# Reshaping a nanobody against an archaeal RNA polymerase

The starting design is a nanobody that lies across several strands of its target, a DNA-directed RNA polymerase (possibly just one domain) from a Thermoprotei archaeon.

Target: MIHIAERLTPDRVRPGDRYYKDTVTFEVVEVNKTADIRGMSIYIIAYRIIDHRGNRTFTSPVAHLFVTSGEDVKKHIMKVIDDYIKLRDQLLSAIR

Starting design: QVQLQESGGGSVQAGGSLKLSCAASGRTSGISYIGWFRQAPGQDREFVATIDRDGSTRYADSVKGRFTISRDNAKNTGYLQMNSLKPEDTAVYYCAAFVRRSRGSYKFTAYWGQGTQVTVSS

This is the structural model for those sequences.
């Protein structure tokens, strides 16, 4: 029997949910579900990045992630975290 | 109270390029994000790209490196440049505009265009 990891659908995401990688937290601030005139739902996830590094904490402005009802939100969340880490490490490398 | 009209769709052979436009009219000053979504026959509508007022962009992995979203705020128009098109890109493409429900709100009202067909043949 092949064990298949469950997808995180956007309807299961709640304000206050947190996702972690390295020193970085993706924190859900709000979830907004919209419908178009054809009945398809778009989920708009307001989030902030919190990065605890030693005795320093960075907290980002709120940003937005747009996903459709059939998508795996965890893939999108991890991409946001990875993009932040990449930019952070590039900037830290530039000042050293 | 935002109306959107997509244009630029059509048929192209694989490897080709198309540029979609999304003209916004009505109360356009409040548009925070312009987005593109697509729906292939028998599939759910999927996210393609978004751009905010400051030009910050986000792309679906399936189109990253091939598609470029842009906006001209003076013309209230968004664009999607689609290069290296594949048969898998065949879909109806929908433009969306996202307007905050109130100043400082994290919630939006979405406005949608009618869609434009893109067909990529092998």
């Amino acid at each position: 029997m092949i064990h298949i990891a469950e997808r995180l659908t956007p309807d299961r995401v709640r304000p206050g949910d947190r996702y972690y990688k390295d020193t970085v937290t993706f924190e859900v601030v709000e979830v907004n579900k919209t419908a178009d005139i054809r009945g398809m739902s778009i989920y708009i996830i307001a989030y902030r990045i919190i990065d605890h590094r030693g005795n320093r904490t960075f907290t980002s402005p709120v940003a937005h992630l747009f996903v459709t009802s059939g998508e795996d939100v965890k893939k999108h969340i991890m991409k946001v975290i990875d993009d932040y880490i990449k930019l952070r490490d590039q900037l830290l490398s530039a000042i050293r | 109270q935002v109306q959107l009209q997509e244009s630029g769709g059509g048929s192209v052979q694989a490897g080709g390029s198309l540029k979609l436009s999304c003209a916004a009219s009505g109360r356009t000053s409040g548009i925070s994000y312009i987005g593109w979504f697509r729906q292939a026959p028998g599939q759910d509508r999927e996210f393609v790209a978004t751009i905010d007022r400051d030009g910050s962009t986000r792309y679906a992995d399936s189109v990253k490196g091939r598609f470029t979203i842009s906006r001209d705020n003076a013309k209230n128009t968004g664009y999607l440049q689609m290069n290296s098109l594949k048969p898998e890109d065949t879909a109806v493409y929908y433009c969306a505009a996202f307007v905050r429900r109130s100043r400082g709100s994290y919630k939006f009202t979405a406005y949608w265009g009618q869609g434009t067909q893109v067909t990529v043949s092998s």

Nothing here is measured in a lab: structures and outcomes alike are computer predictions. Numbering runs sequentially along each chain, with no antibody scheme, and residues belong to the binder unless marked as the target's.

Y33, F47, T50 and F98 gather around target F66, while CDR3 reaches target V29, E30, N32 and I44. In the framework, F37 and W112 cover target I42, and R45 forms a salt bridge with target D36. Each design is compared with the best so far, the working design.

## T50K+R58N

Q: In CDR2, T50 rests on target F66, and R58 grazes target L65 and V80. If we make T50K+R58N, do we lose predicted affinity?

A: Yes, it falls sharply, and no reliable pose emerges. Lysine's charge may be unwelcome against the phenyl ring.

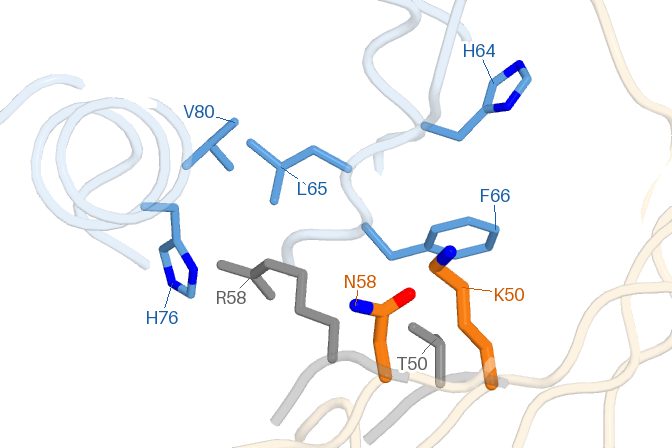
T50K+R58N near target H64, L65 and F66, with old side chains gray, new ones orange and target residues blue. In every panel, a dashed line is a polar contact in that particular model; only those that persist from model to model count as bonds in the text.

## R58Y+F98D+R100K

Q: R58 brushes target L65 and V80, F98 sits against target I44 and F66, and R100 skims target H64. True or false: this variant and the working design are predicted to bind about equally?

A: False; the variant is far worse, with no trustworthy pose. Burying aspartate in a greasy patch is a plausible cause.

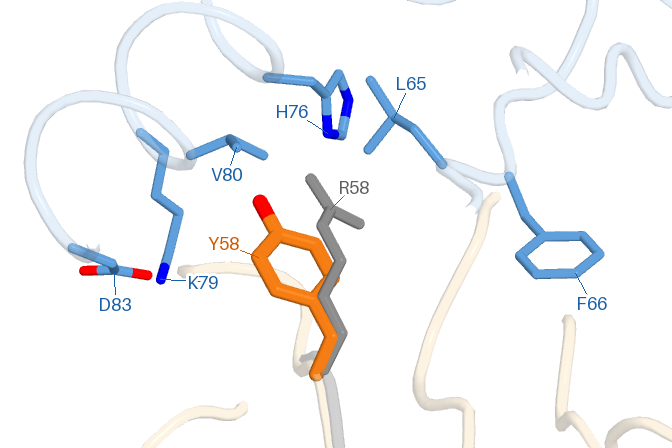
R58Y, laid onto the earlier pose, with target L65, F66 and V80.

## Y33R+Y106F+A110M

Q: Y33 hydrogen-bonds to target H64 and touches target F66; Y106 covers target V29, E30, A46 and V62; A110 meets target T34. Does predicted binding go up, down or stay flat?

A: Far down, with no dependable placement. Arginine may be a poor substitute for a ring nestled among rings.

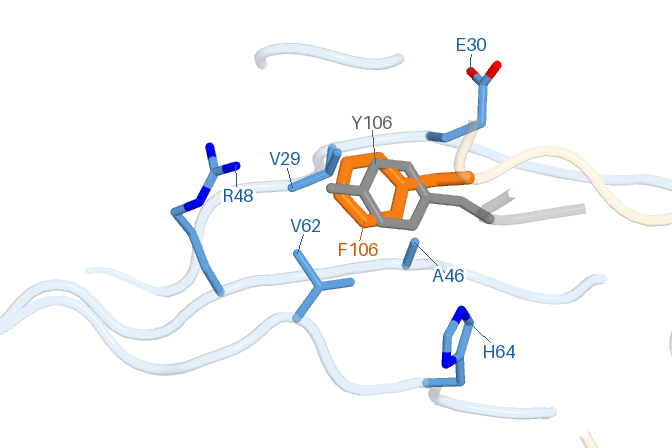
Y106F with target V29, E30, A46 and V62.

## T50K+F98W

Q: T50 and F98 both lean on target F66. Would this variant be expected to lose its grip?

A: Yes, badly, and its pose is uncertain. Both lysine designs collapse, which casts suspicion on that charge, though tryptophan could also crowd the site.

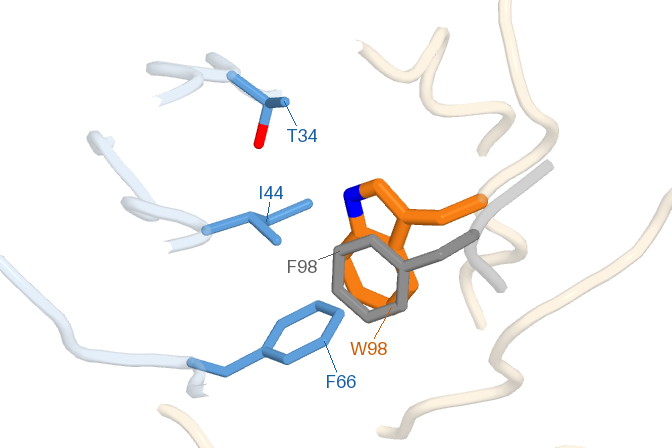
F98W with target T34, I44 and F66.

## Y33F+D52L

Q: Y33 offers its hydroxyl to target H64, while D52 has no lasting contact. Before we order this design, is it predicted to hurt binding?

A: Yes, binding suffers. F33 still covers target H64 and F66, and L52 finds no partner. The missing hydrogen bond may go uncompensated in this design.

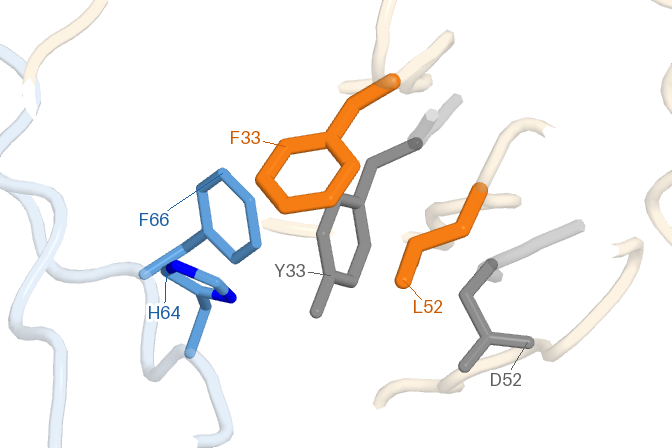
Y33F+D52L with target H64 and F66.

## Y59L+R101H+F108Y

Q: Y59 grazes target K79, and R101 target N32 and K33. F108 lies on target I44 and H64, its backbone bonded to target N32. Is the modelled association less stable with these replacements?

A: Yes, less stable. Y108 adds a hydrogen bond to target H64, but L59 and H101 hold nothing and K107 slips off target E30, perhaps outweighing it.

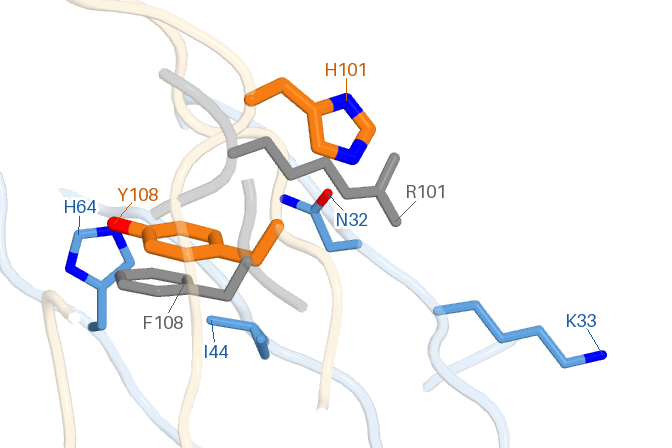
F108Y+R101H with target N32, K33, I44 and H64.

## Y33W+Y106H

Q: Y33 bonds to target H64, and Y106 spans target V29, E30, A46 and V62. Do these replacements cost predicted affinity?

A: Yes, it falls. W33 keeps the packing without the bond, and H106 misses target V29. K107 gains a salt bridge to target E30, apparently insufficient compensation.

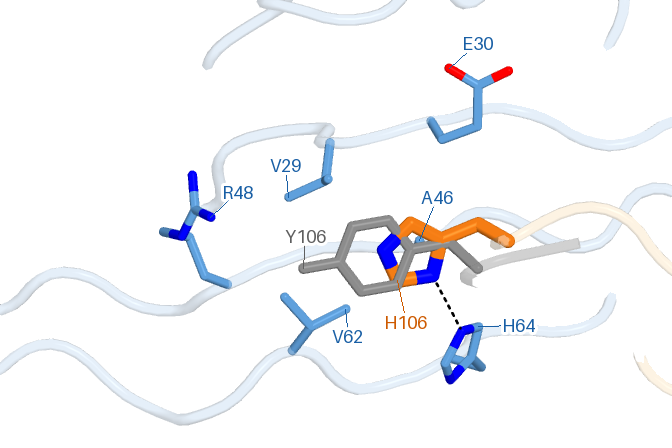
Y106H with target V29, E30, A46 and V62.

## T50V+R58N

Q: T50 contacts target F66, and R58 skims target L65 and V80. True or false: this variant's predicted binding matches the working design's?

A: False; it is worse. V50 stays on target F66, but N58 loses touch and R45's bridge to target D36 disappears. Asparagine may be too short.

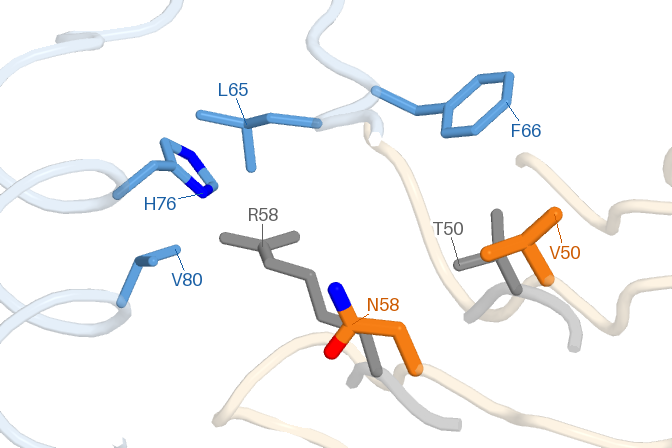
T50V+R58N with target L65, F66 and V80.

## Y33F+G104T+A110P

Q: Y33 engages target H64 and F66, G104 has no regular partner, and A110 touches target T34. Is predicted binding up, down or flat?

A: Down. F33 and P110 preserve the packing, and T104 stays unengaged. Bonds are lost from position 33 to target H64 and from R45 to target T68, but others form, so the contacts leave the cause unclear.

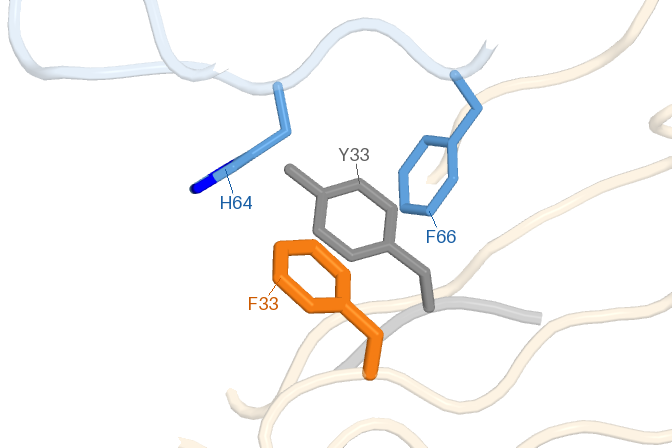
Y33F with target H64 and F66.

## S32L+Y33F

Q: In CDR1, S32 holds nothing steadily, while Y33 engages target H64 and F66. Would the modelled grip loosen?

A: No, it tightens, and this becomes the working design. The pose shifts: L32 settles on target H64, and F33 extends to target I44. R45 gives up target D36, while D44 forms a salt bridge with target R38. Since Y33F accompanied losses earlier, leucine's added nonpolar surface may be what makes this pairing work.

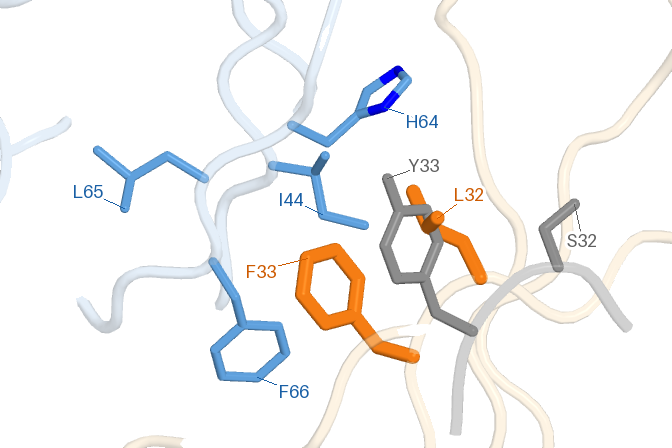
S32L+Y33F with target I44, H64 and F66.

## F33L+F98W

Q: F33 now covers target I44, H64 and F66, and F98 meets target T34, I42 and F66. Before ordering, should we expect this pair to hurt binding?

A: Yes, severely. W98 hydrogen-bonds to target T34, but L33 retains only target I44, and D44 releases target R38. Leucine probably cannot match the ring's breadth.

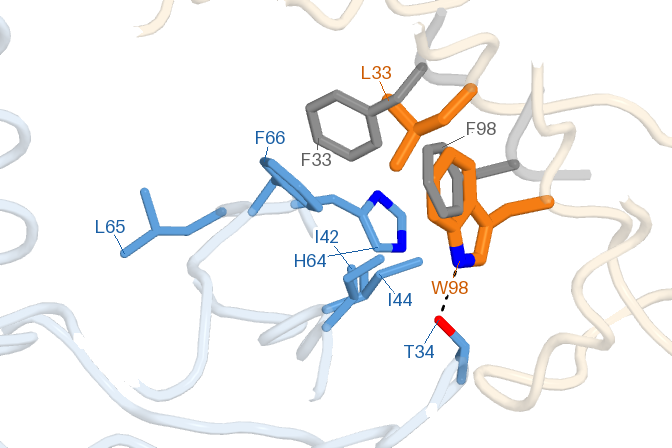
F33L+F98W with target T34, I44, H64 and F66.

## R58S+K107R

Q: R58 now forms a salt bridge with target E71 and hydrogen-bonds to target H76 and the backbone of target F66. K107 grazes target N32. Is this variant's predicted association less stable?

A: Yes, much less. R107 pairs with target E30, but S58 reaches nothing, and the shifted pose pulls L32 off target H64. The long arginine at 58 looks like an anchor.

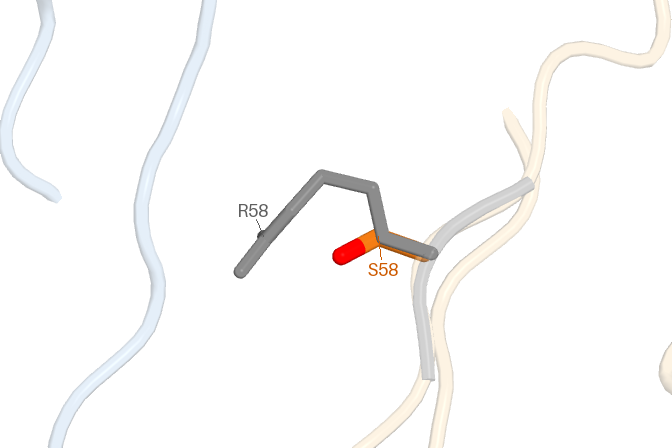
R58S, with the old binder laid onto the new pose and no target residue close enough to draw.

## T50V+Y106L

Q: T50 lies against target F66, and Y106 against target V29, E30 and A46. If we replace both, do we lose predicted affinity?

A: No, we gain it, and both replacements carry forward. V50 keeps target F66, and L106 keeps target E30 and A46. No new contact explains the gain, though swapping threonine's hydroxyl for a methyl could suit the neighbouring ring. Unlike the earlier T50V design, this one retains R58.

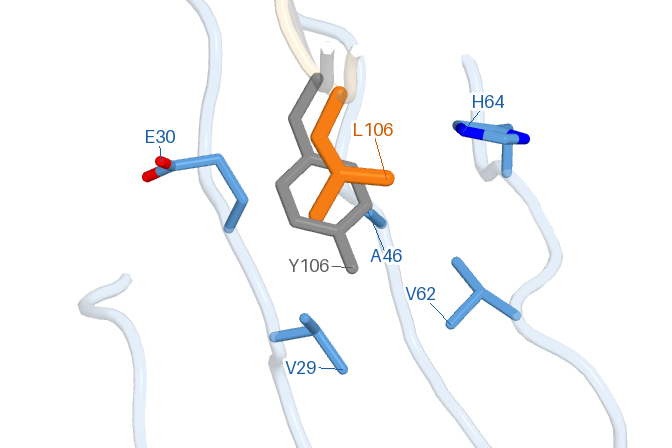
Y106L with target V29, E30 and A46.

## R58Y+R101Y

Q: R58 holds target F66, E71 and H76, while R101 brushes target N32. True or false: this variant is expected to bind about as well as the working design?

A: False; it is far worse. The pose moves, Y58 only skims target H64, and Y101 is unengaged. Tyrosine cannot supply the salt bridge to target E71, a likely cost.

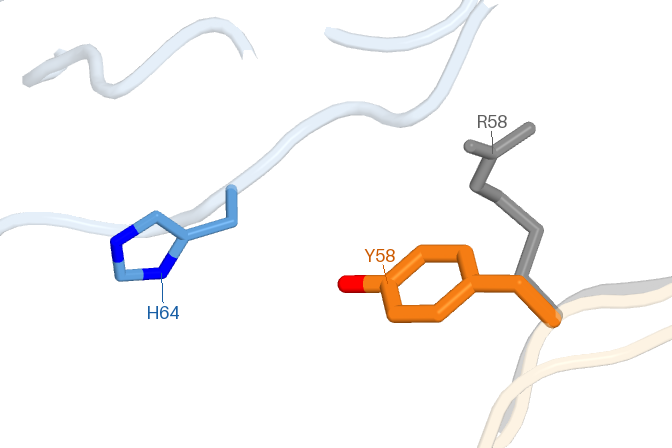
R58Y with target H64, the old binder laid onto the new pose.

## F33H+R58K+R100W

Q: F33 spans target I44, H64 and F66, R58 pairs with target E71, and R100 grazes target H64. Up, down or flat for predicted binding?

A: Steeply down, leaving no credible pose. Lysine keeps the charge but lacks arginine's forked hydrogen-bonding tip; polar H33 or bulky W100 could equally be responsible.

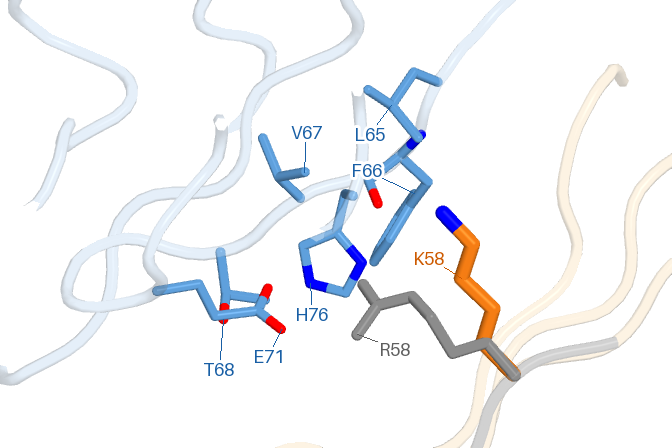
R58K, laid onto the earlier pose, with target F66, E71 and H76.

## F98Y+R101A+L106Y

Q: F98 sits on target I42, I44 and F66, R101 skims target N32, and L106 touches target E30 and A46. Would this variant lose grip in the prediction?

A: Yes, considerably. Y98 keeps its neighbours, Y106 trades target A46 for target V29 and N32, and A101 touches nothing. D44 and W112 lose packing. A hydroxyl at 98 may be awkward in such oily surroundings.

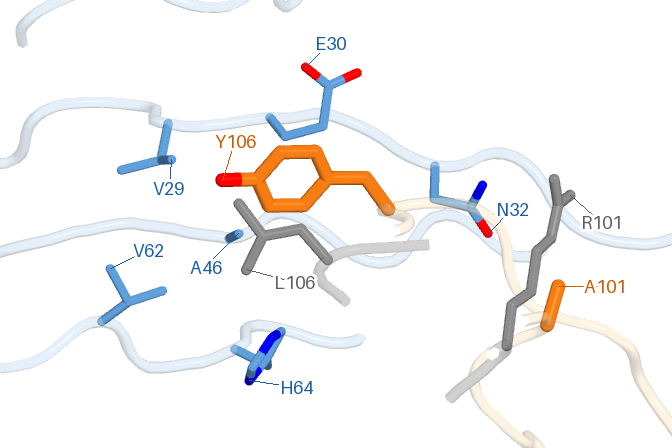
L106Y+R101A with target V29, E30, N32 and A46.

## L32N+F98L

Q: L32 rests on target H64, and F98 on target I42, I44 and F66. Before this goes on the order sheet, is it predicted to hurt?

A: Yes, greatly. L98 keeps the same partners, but N32 lets go of target H64, and D44's salt bridge breaks. Small, polar asparagine probably covers the histidine poorly.

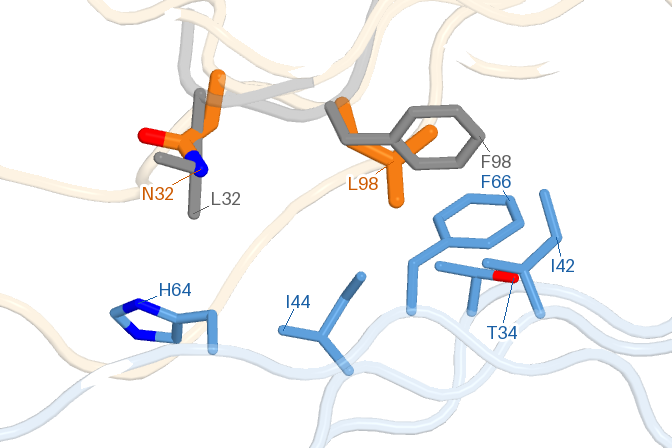
L32N+F98L with target I42, I44, H64 and F66.

## L32E+T109I

Q: L32 leans on target H64, and T109 has no stable contact. Do these replacements destabilize the modelled association?

A: Yes, strongly. Neither newcomer engages the target, and F33 leaves target I44. Again, a polar residue at 32 appears unable to do leucine's job.

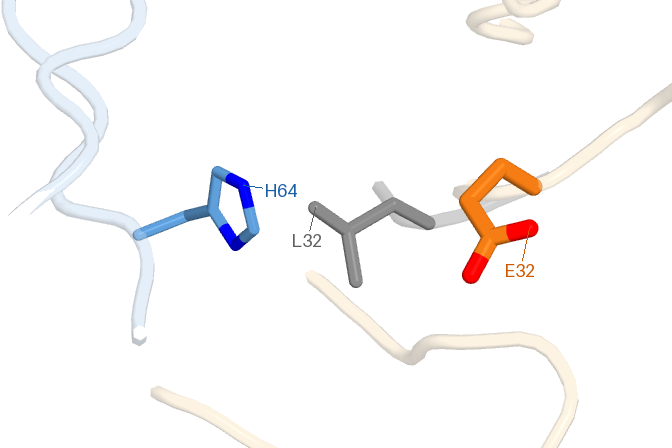
L32E with target H64.

## G30S+L32Y+A110P

Q: G30 has no steady partner, L32 covers target H64, and A110 grazes target T34 and A35. If we make these replacements, do we lose predicted affinity?

A: No, we gain it, and all three are kept. Y32 stays on target H64, P110 fits against target T34 and A35, and R100 gains a hydrogen bond to target H64. S30 makes no contact. Snugger packing may help, though A110P also appeared in a weaker design, and no replacement can take sole credit.

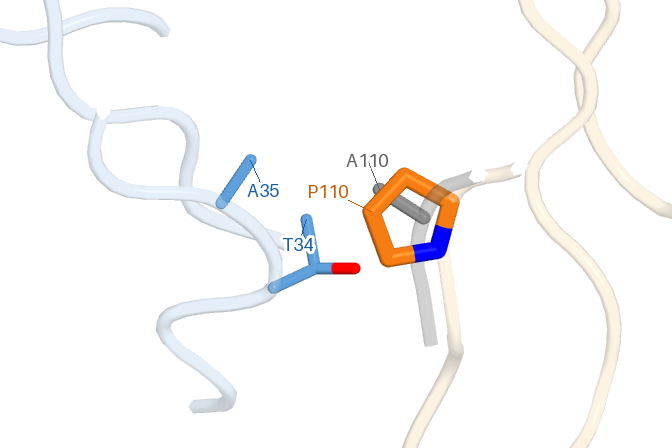
A110P with target T34 and A35.

## What this target wants

The best design overall carries G30S+S32Y+Y33F+T50V+Y106L+A110P. It has a confidently modelled interface and is predicted to bind far better than the start.

Final design: QVQLQESGGGSVQAGGSLKLSCAASGRTSSIYFIGWFRQAPGQDREFVAVIDRDGSTRYADSVKGRFTISRDNAKNTGYLQMNSLKPEDTAVYYCAAFVRRSRGSLKFTPYWGQGTQVTVSS

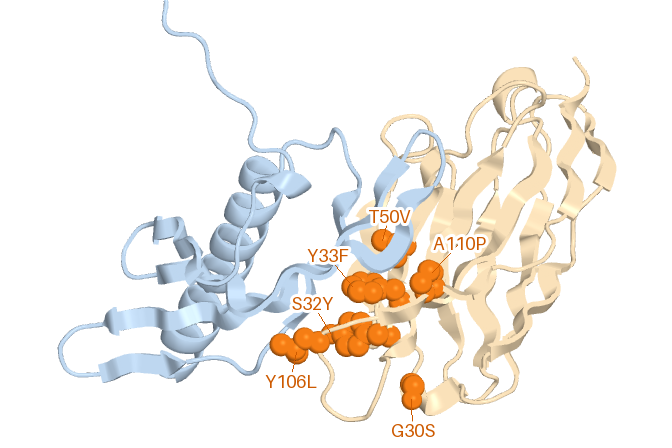
The final complex, with the target pale blue, the binder pale orange and side chains that differ from the start as orange spheres.

The predictions favor a nonpolar core over target I42, I44, H64 and F66: phenylalanine at 33, 98 and 108, valine at 50, and leucine or tyrosine at 32. Framework F37, F47 and W112 extend that surface.

At the edges, they favor R58 reaching target E71 and the backbone of target F66, D44 pairing with target R38, and R100 bonding to target H64. L106 and P110 supply compact packing along the strands.

They disfavor designs with charge at 33, 50 or 98, asparagine or glutamate at 32, or any tested substitute for R58 or F98. Because replacements always come in groups, these preferences remain inferences that may depend on the neighbours and the pose.